# Minibinder against the *Enterococcus hirae* LytTR domain: reading the interface residue by residue

## How the starting design sits

The target is the HTH LytTR-type domain-containing protein from Enterococcus hirae. LytTR domains are DNA-binding modules common in bacterial regulators. Nothing here comes from the bench: the structures and the effects on binding are all a model's predictions.

Target: MTTYTDLVYLTFLYKVEALDYIVKDNMDTFQKRVMECIDVAIERYLNTNLETRPQIWIKNGPIDVKLYVDEIFYFESSPTPHKLIVYLDNRRIEYIGKIKEVESMYEVFCRCHQSYVVNLMNVKEINKKERVITMSNGAKCLVSTRHLKKVVNQFKKLTSC

Starting design: DFLSLLFSLFKALFGGDDELSEEDFKIFVSLLMKVAKRRGWDKNPNFKYYFFLFKYYYYHYYQ

A model of the two together, with the target as the first chain:
């Protein structure tokens, strides 16, 4: 039995109970039922499916290094042509790469400056007046005027919950 | 995939005959995170990634 079949079954059961009427009359009961459906559906999915953790591969001299996307804070253009510096929580790695390729690699990577791409998952705050992004580990990245509106809007929407 | 599951759940639970609203999305996201915290899923890197993508795609493509 596939994940889609399980989801269709749960959806059918819920629709038979006329959710629209329940929402209007008893929000607490509706919210509890929604949470139960989320719980069952996600647990079933996780038990029947394996998701690969998003990752990138880079070369650090003679060593190939795997980096998980969730551990990356930001990328910076290197003074050395054709190289980037990727920043993790407590270390950095210089490697051959292009900043415009990195910004399109994952949706969580957001170009905020000519020289910077941040991982929005790890942004703590954005100071619009100073045009500085503070990462969750305290690191700071500049935001260009050109990119400010986009970065602030994305961050605001993604942190509003 | 997991992202597709999240959108299917949102549509199935809130969709009905009415159009989905941003208020509905915010309620769903809040309830999803409550379940995740209860289960410990909020600390799982894959969950964190797809939860972030779920909100990202909603605001870029489904609003």
């Amino acid at each position: 039995m596939t994940t889609y079949t399980d989801l269709v079954y749960l959806t059918f059961l819920y629709k038979v109970e006329a959710l629209d009427y329940i929402v209007k009359d008893n929000m607490d009961t509706f919210q509890k039922r929604v949470m139960e459906c989320i719980d069952v559906a996600i647990e079933r999915y996780l038990n029947t499916n394996l998701e690969t953790r998003p990752q990138i591969w880079i070369k650090n001299g003679p060593i190939d290094v795997k980096l998980y996307v969730d551990e990356i804070f930001y990328f910076e253009s290197s003074p050395t042509p054709h190289k980037l510096i990727v920043y993790l929580d407590n270390r950095r790695i210089e490697y051959i790469g292009k900043i415009k390729e990195v910004e399109s690699m994952y949706e969580v990577f957001c170009r905020c400056h000519q020289s910077y791409v941040v991982n929005l998952m790890n942004v703590k705050e954005i100071n619009k007046k100073e045009r500085v992004i503070t990462m969750s580990n305290g690191a700071k990245c500049l935001v260009s005027t050109r990119h400010l509106k986009k970065v602030v809007n994305q961050f605001k929407k993604l942190t509003s919950c | 995939d997991f992202l597709s599951l999240l959108f299917s759940l949102f549509k199935a639970l809130f969709g009905g005959d009415d159009e989905l609203s941003e208020e509905d999305f915010k309620i769903f996201v809040s309830l999803l995170m409550k379940v995740a915290k209860r289960r410990g899923w909020d600390k799982n890197p894959n969950f964190k990634y797809y939860f972030f993508l779920f909100k990202y795609y909603y605001y870029h493509y489904y609003q």

The binder is a three-helix minibinder. Its helix 1 lays Phe2, Leu5, Leu9 and Leu13 along target helices, near Leu7, Cys37, Ile42 and Tyr45. Helix 2 adds Leu31, Leu32 and Val35 against target Met35 and Ile38, with Arg38 and Arg39 forming salt bridges to target Asp39. Trp41 sits in the loop that follows. Helix 3 runs past target Glu51 and Arg53 to a nonpolar patch at Val108, Leu120, Met121 and Leu158, where Phe52 packs.

## Helix 1, the loop and the Glu51 edge

The first mutant is L13F/W41Y. Leu13 packs on target Tyr14 and Cys37; Trp41 covers Asp39, Ile42, Glu43 and Leu46. The mutant scores above the starting design and becomes the parent. Phe13 now reaches Phe30, Arg33 and Val34 as well as Cys37, while Tyr41 keeps Ile42 and gains a hydrogen bond to Asn47. The larger aromatic ring at 13 may help, though the two mutations can't be separated.

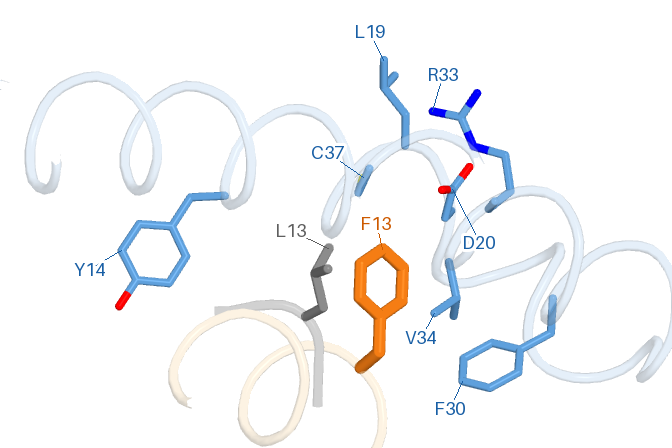
L13F in close-up, with the old side chain gray, the new one orange and target residues including Tyr14, Phe30, Val34 and Cys37 blue. Here and below, any dashes link polar atoms that lie close in one sampled model; the description keeps to bonds found in a majority of the models.

Next comes F2M/I27L. In the parent, Phe2 packs on target Ala41, Ile42, Tyr45, Leu46 and Glu51, and Ile27 only grazes Gln31. Predicted binding is reduced, so the parent stays. Met2 still packs on Tyr45 and Leu46 and keeps backbone hydrogen bonds, but loses the other packing; Leu27 touches no more than Ile27 did. Less nonpolar coverage at position 2 is a plausible cause.

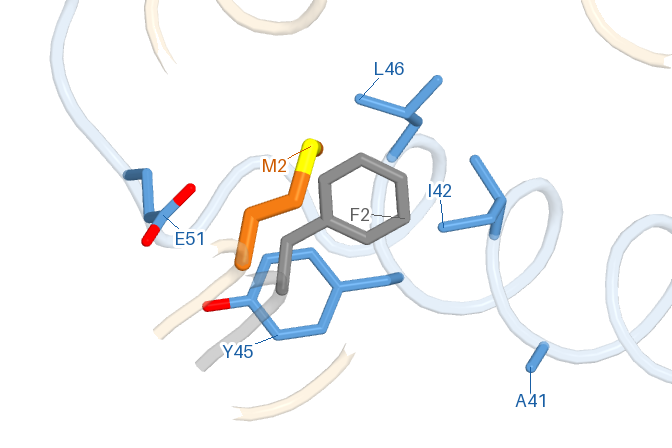
F2M beside target Ala41, Ile42, Tyr45, Leu46 and Glu51.

I27L returns in I27L/N46E. Asn46 starts helix 3, packing on target Arg53 while its side chain hydrogen-bonds to the backbone of Glu51. This mutant is predicted to be deleterious, and the parent is kept. Glu46 packs on Thr52 and Arg53 and bonds to the backbone of Arg53 instead. That looks like a fair exchange, so the contacts don't explain the loss.

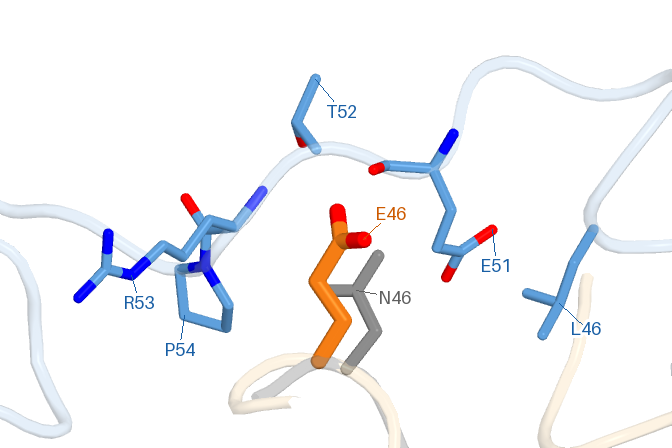
N46E with target Leu46, Glu51, Thr52, Arg53 and Pro54.

F2V/F54L goes back to the N-terminus, where Phe2 has the broad packing described above; Phe54 has no steady contact with the target. The modelled interface deteriorates and the parent is unchanged. Val2 loses all steady contact, and Leu54 makes none. Valine is probably too small to replace the ring at position 2.

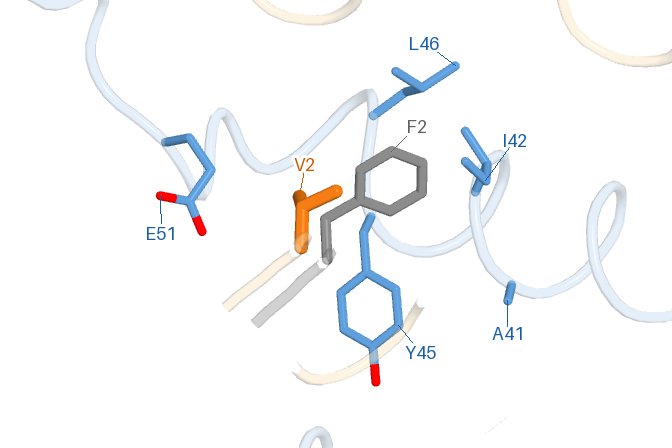
F2V near target Ala41, Ile42, Tyr45, Leu46 and Glu51.

## Helix 3 along the target's loops

A12N/F52V pairs a helix 1 residue that has no steady contact in the parent with Phe52, which packs on target Leu120, Met121 and Leu158. The mutant scores below the parent and is dropped. Val52 holds only Leu158, and Asn12 touches nothing steadily. The likely reason is the smaller side chain at 52, which covers less of the nonpolar patch.

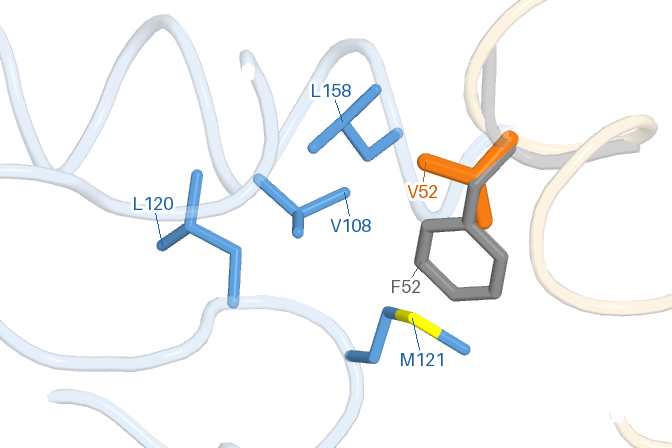
F52V against target Val108, Leu120, Met121 and Leu158.

Now L6F/E23D/N46E/K48R. Leu6 and Glu23 make no steady target contact, Asn46 holds the Glu51 backbone and packs on Arg53, and Lys48 barely reaches Met121. Predicted binding is improved, and all four mutations enter the parent. Glu46 bonds to the backbone of target Thr52, despite sitting near the like-charged Glu51. Arg48 packs on Met121 and bonds to its backbone. Arginine's greater hydrogen-bonding capacity may contribute, but no single mutation can claim the gain.

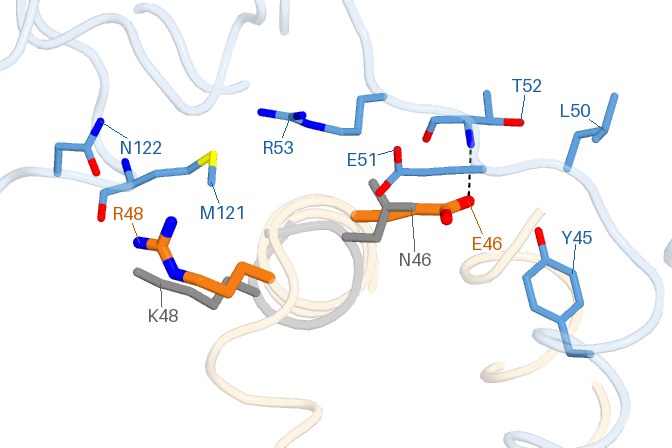
N46E and K48R with target residues including Glu51, Thr52, Arg53, Met121 and Asn122.

In K26L/E46D/R48Y/Y56M, the parent's Lys26 skims target Cys161, Glu46 and Arg48 make the contacts just described, and Tyr56 packs on Glu107 and Leu158. Predicted binding is much weaker, so none of these carries forward. Asp46 loses the hydrogen bond to Thr52, Tyr48 packs on Met121 without the backbone bond, Met56 has only faint contacts and Leu26 has none. Lost polar contacts are a reasonable suspect.

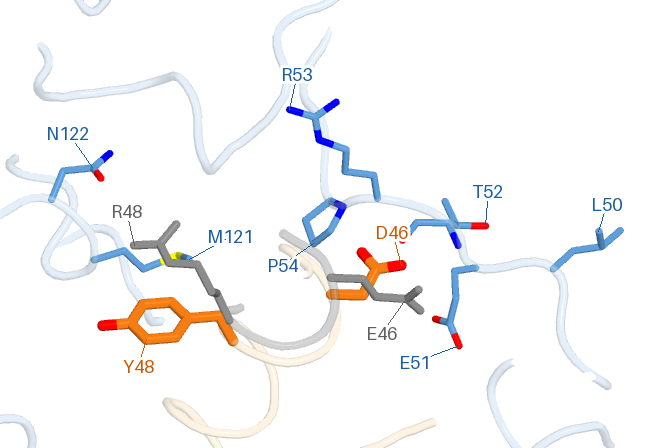
E46D and R48Y around target residues including Glu51, Thr52, Arg53 and Met121.

L32I/P45W/Y49V touches helices 2 and 3. Leu32 packs on target Ile38, Pro45 on Arg53 and Asp70, and Tyr49 on Pro54, Val69, Val108 and Met121. The mutant scores far below the parent, which stands. Ile32 keeps its contact, and Trp45 spreads over Glu51, Thr52, Arg53 and Pro54. Val49, however, retains only Pro54 and Met121, so the loss of aromatic bulk there may matter.

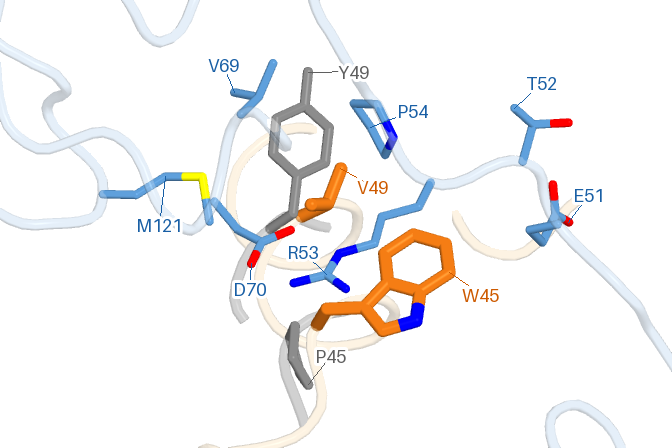
Y49V and P45W with target residues including Glu51, Arg53, Pro54, Val69, Asp70 and Met121.

With L31A/F52Y, the residues replaced are Leu31, packed on target Gln31, Val34 and Met35, and Phe52, packed on Val108, Leu120, Met121 and Leu158. Predicted binding is weaker and the parent remains. Ala31 makes only marginal contacts, and Tyr52 keeps just Met121 and Leu158. Alanine's small size probably costs packing, while tyrosine adds polarity to a nonpolar patch.

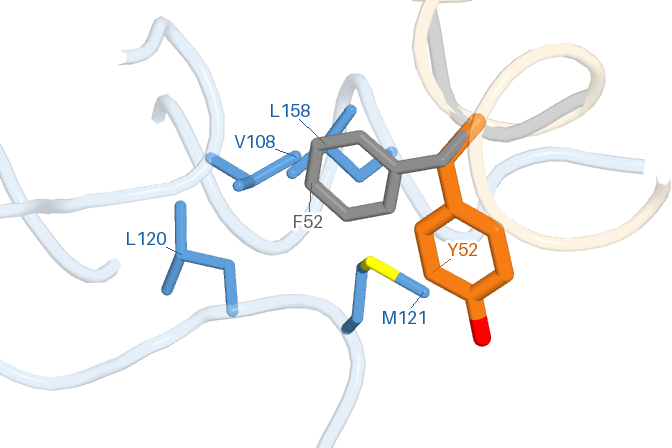
F52Y at target Val108, Leu120, Met121 and Leu158.

## The N-terminus, Asp39 and the aromatic face of helix 3

F2L/I27T/V35L/F52D changes Phe2, now on target Ile42, Tyr45 and Leu46; Ile27, a marginal neighbor of Gln31; Val35, on Met35, Ile38 and Asp39; and Phe52 in its nonpolar patch. The modelled interface deteriorates sharply, and the parent is retained. Leu2 packs only on Tyr45, Leu35 drops Met35, Thr27 stays marginal and Asp52 barely touches Met121 and Leu158. A charge at 52 is poorly suited to nonpolar neighbors.

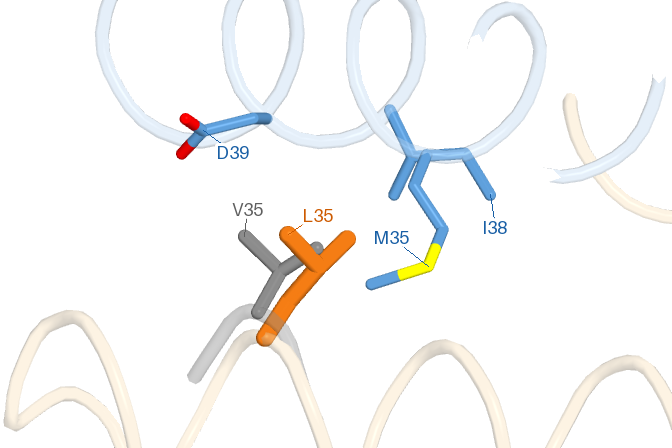
V35L beside target Met35, Ile38 and Asp39.

F2M appears again in F2M/E19H/V29S. Phe2 has the same contacts as before, Glu19 has no steady ones, and Val29 packs on target Cys161. This combination is predicted to be beneficial and becomes the new parent. Met2 keeps Tyr45, Leu46 and the backbone hydrogen bond to Tyr45; Ser29 barely meets Cys161, and His19 remains free of the target. The direct contacts don't account for the gain.

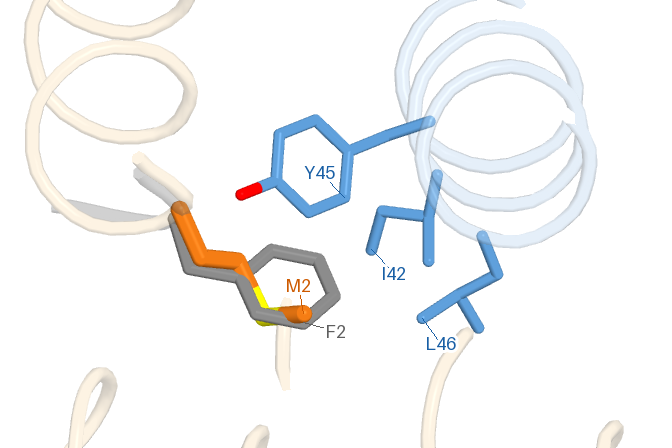
F2M with target Ile42, Tyr45 and Leu46.

D23E/Y41W/E46N/L53A revisits several sites. Asp23 has no steady contact, Tyr41 packs on target Ile42 and Leu46, Glu46 engages Glu51 and Thr52, and Leu53 packs on Glu107. The mutant scores below the parent, so it goes no further. Trp41 regains Asp39 and Glu43, and Asn46 regains the Glu51 backbone and Arg53, but Ala53 barely touches Glu107; Glu23 adds nothing. With gains and losses mixed, the contacts don't settle the cause.

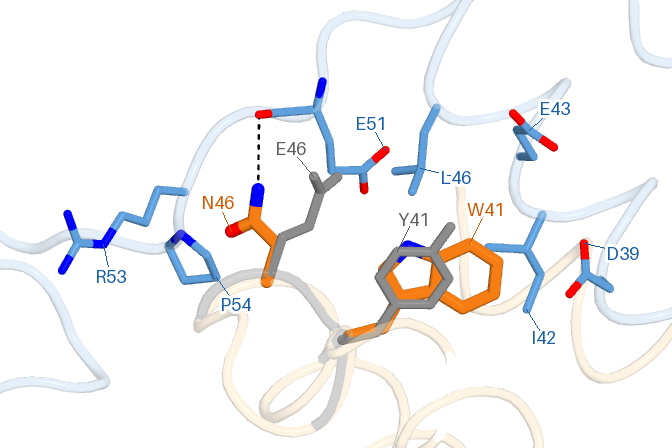
E46N and Y41W near target residues including Asp39, Ile42, Leu46, Glu51 and Arg53.

M2A/F14L/R39S replaces Met2, on target Tyr45 and Leu46; Phe14, on Phe30; and Arg39, in a salt bridge with Asp39. Predicted binding is greatly reduced and the parent holds. Ala2 loses Leu46, Leu14 loses its target contact, and Ser39 offers Asp39 a hydrogen bond without a positive charge. Each change plausibly weakens the interface.

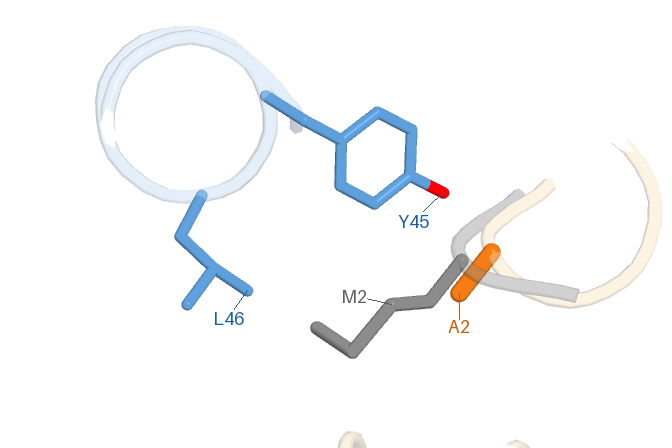
M2A with target Tyr45 and Leu46.

For M2V/P45D/F52Y, the starting contacts are Met2 on target Tyr45 and Leu46, Pro45 on Arg53 and Asp70, and Phe52 on its usual patch. The mutant is predicted to be strongly deleterious; the parent is untouched. Val2 keeps only Tyr45, Tyr52 loses Val108 and Met121, and Asp45 sits near Asp70. Those like charges probably repel.

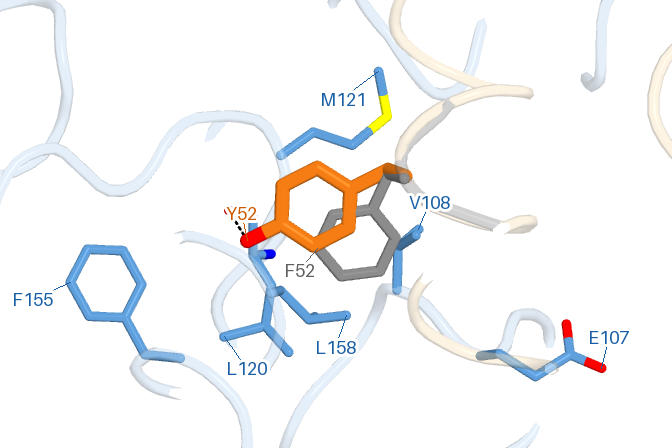
F52Y among target residues including Val108, Leu120, Met121 and Leu158.

M2V/Y59W tests valine again, alongside Tyr59, which packs on target Lys157. Predicted binding is reduced, leaving the parent in place. Val2 packs on Tyr45 but not Leu46, and its backbone bonds to Glu51. Trp59 keeps Lys157 and adds a hydrogen bond to its backbone. The shorter side chain at 2 is the likelier weakness.

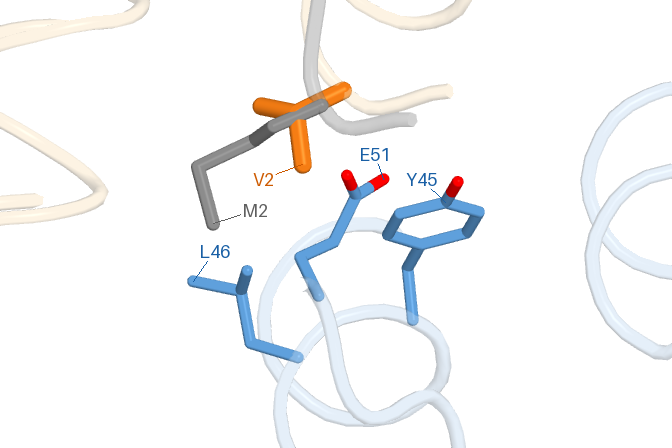
M2V beside target Tyr45, Leu46 and Glu51.

F28Y/Y49R/K55Y/Y56H alters Phe28, on target Val34 and Ile38; Tyr49, on Pro54, Val69, Val108 and Met121; Lys55, on Leu158 and the Ser160 backbone; and Tyr56, on Glu107 and Leu158. The mutant falls far below the parent and is discarded. The model can't place the new side chains reliably, so no new contacts can be read and the cause stays open.

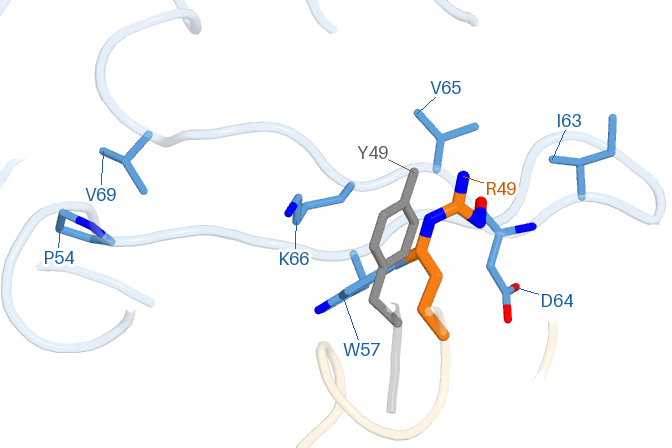
Y49R drawn with target residues including Pro54, Trp57, Asp64, Lys66 and Val69.

R39N/F52Y alters the Arg39 salt bridge with target Asp39 and Phe52's packing on Val108, Leu120, Met121 and Leu158. It scores below the parent, which is kept. Asn39 still hydrogen-bonds to Asp39 but carries no charge, and Tyr52 loses Met121. Losing the charge pairing at 39 may contribute.

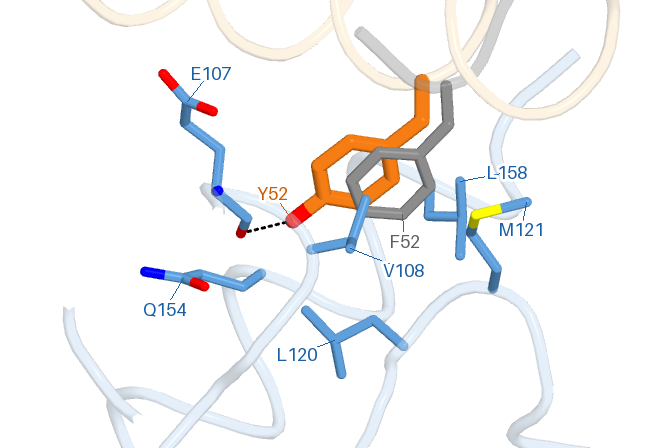
F52Y with target residues including Val108, Leu120, Met121 and Leu158.

## The best design

The best design is the F2M/E19H/V29S mutant, which also carries L13F/W41Y and L6F/E23D/N46E/K48R. It is predicted to bind far better than the starting design.

Final design: DMLSLFFSLFKAFFGGDDHLSEDDFKIFSSLLMKVAKRRGYDKNPEFRYYFFLFKYYYYHYYQ

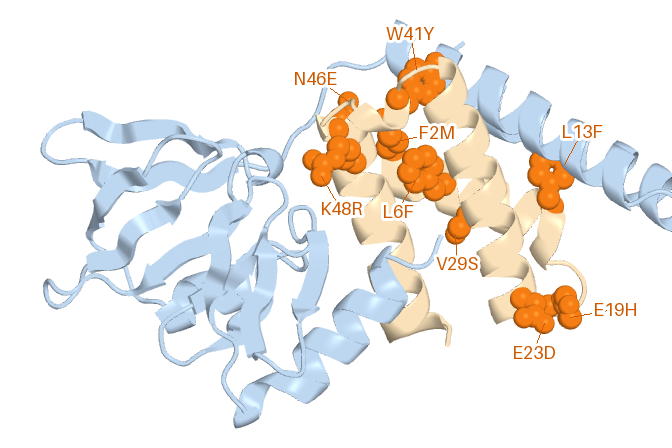
The whole final complex, with the target pale blue, the binder pale orange and side chains that differ from the start shown as orange spheres.

## What this target wants from a binder

Every mutant combines mutations, so these are leanings in the predictions, not isolated effects.

At position 2, facing target Tyr45 and Leu46, the predictions favor a long or large nonpolar side chain. Phe and Met both appear in good parents, though Met fails in one combination. Val, Leu and Ala appear only in weaker mutants and lose Leu46.

At position 52, keep Phe against Val108, Leu120, Met121 and Leu158. Val, Tyr and Asp all occur in losing mutants, so avoid small, polar or charged replacements. Tyr49 beside it also looks worth keeping: Val and Arg both accompany large losses.

At position 39, a positive charge suits target Asp39; Ser and Asn keep a hydrogen bond but score worse. Near Asp70, avoid a negative charge at 45, while remembering that Trp there fares badly too, in other company.

Phe13 and Tyr41 arrive together in an improvement, as do Glu46 and Arg48. Glu46 remains ambiguous, since it also appears in a losing mutant. Leu31 and Leu53 are best left large, because each Ala version loses packing and scores lower. Finally, a mutation that fails in one combination can sit in a winner later, as F2M and N46E both do, so judge it by more than one background.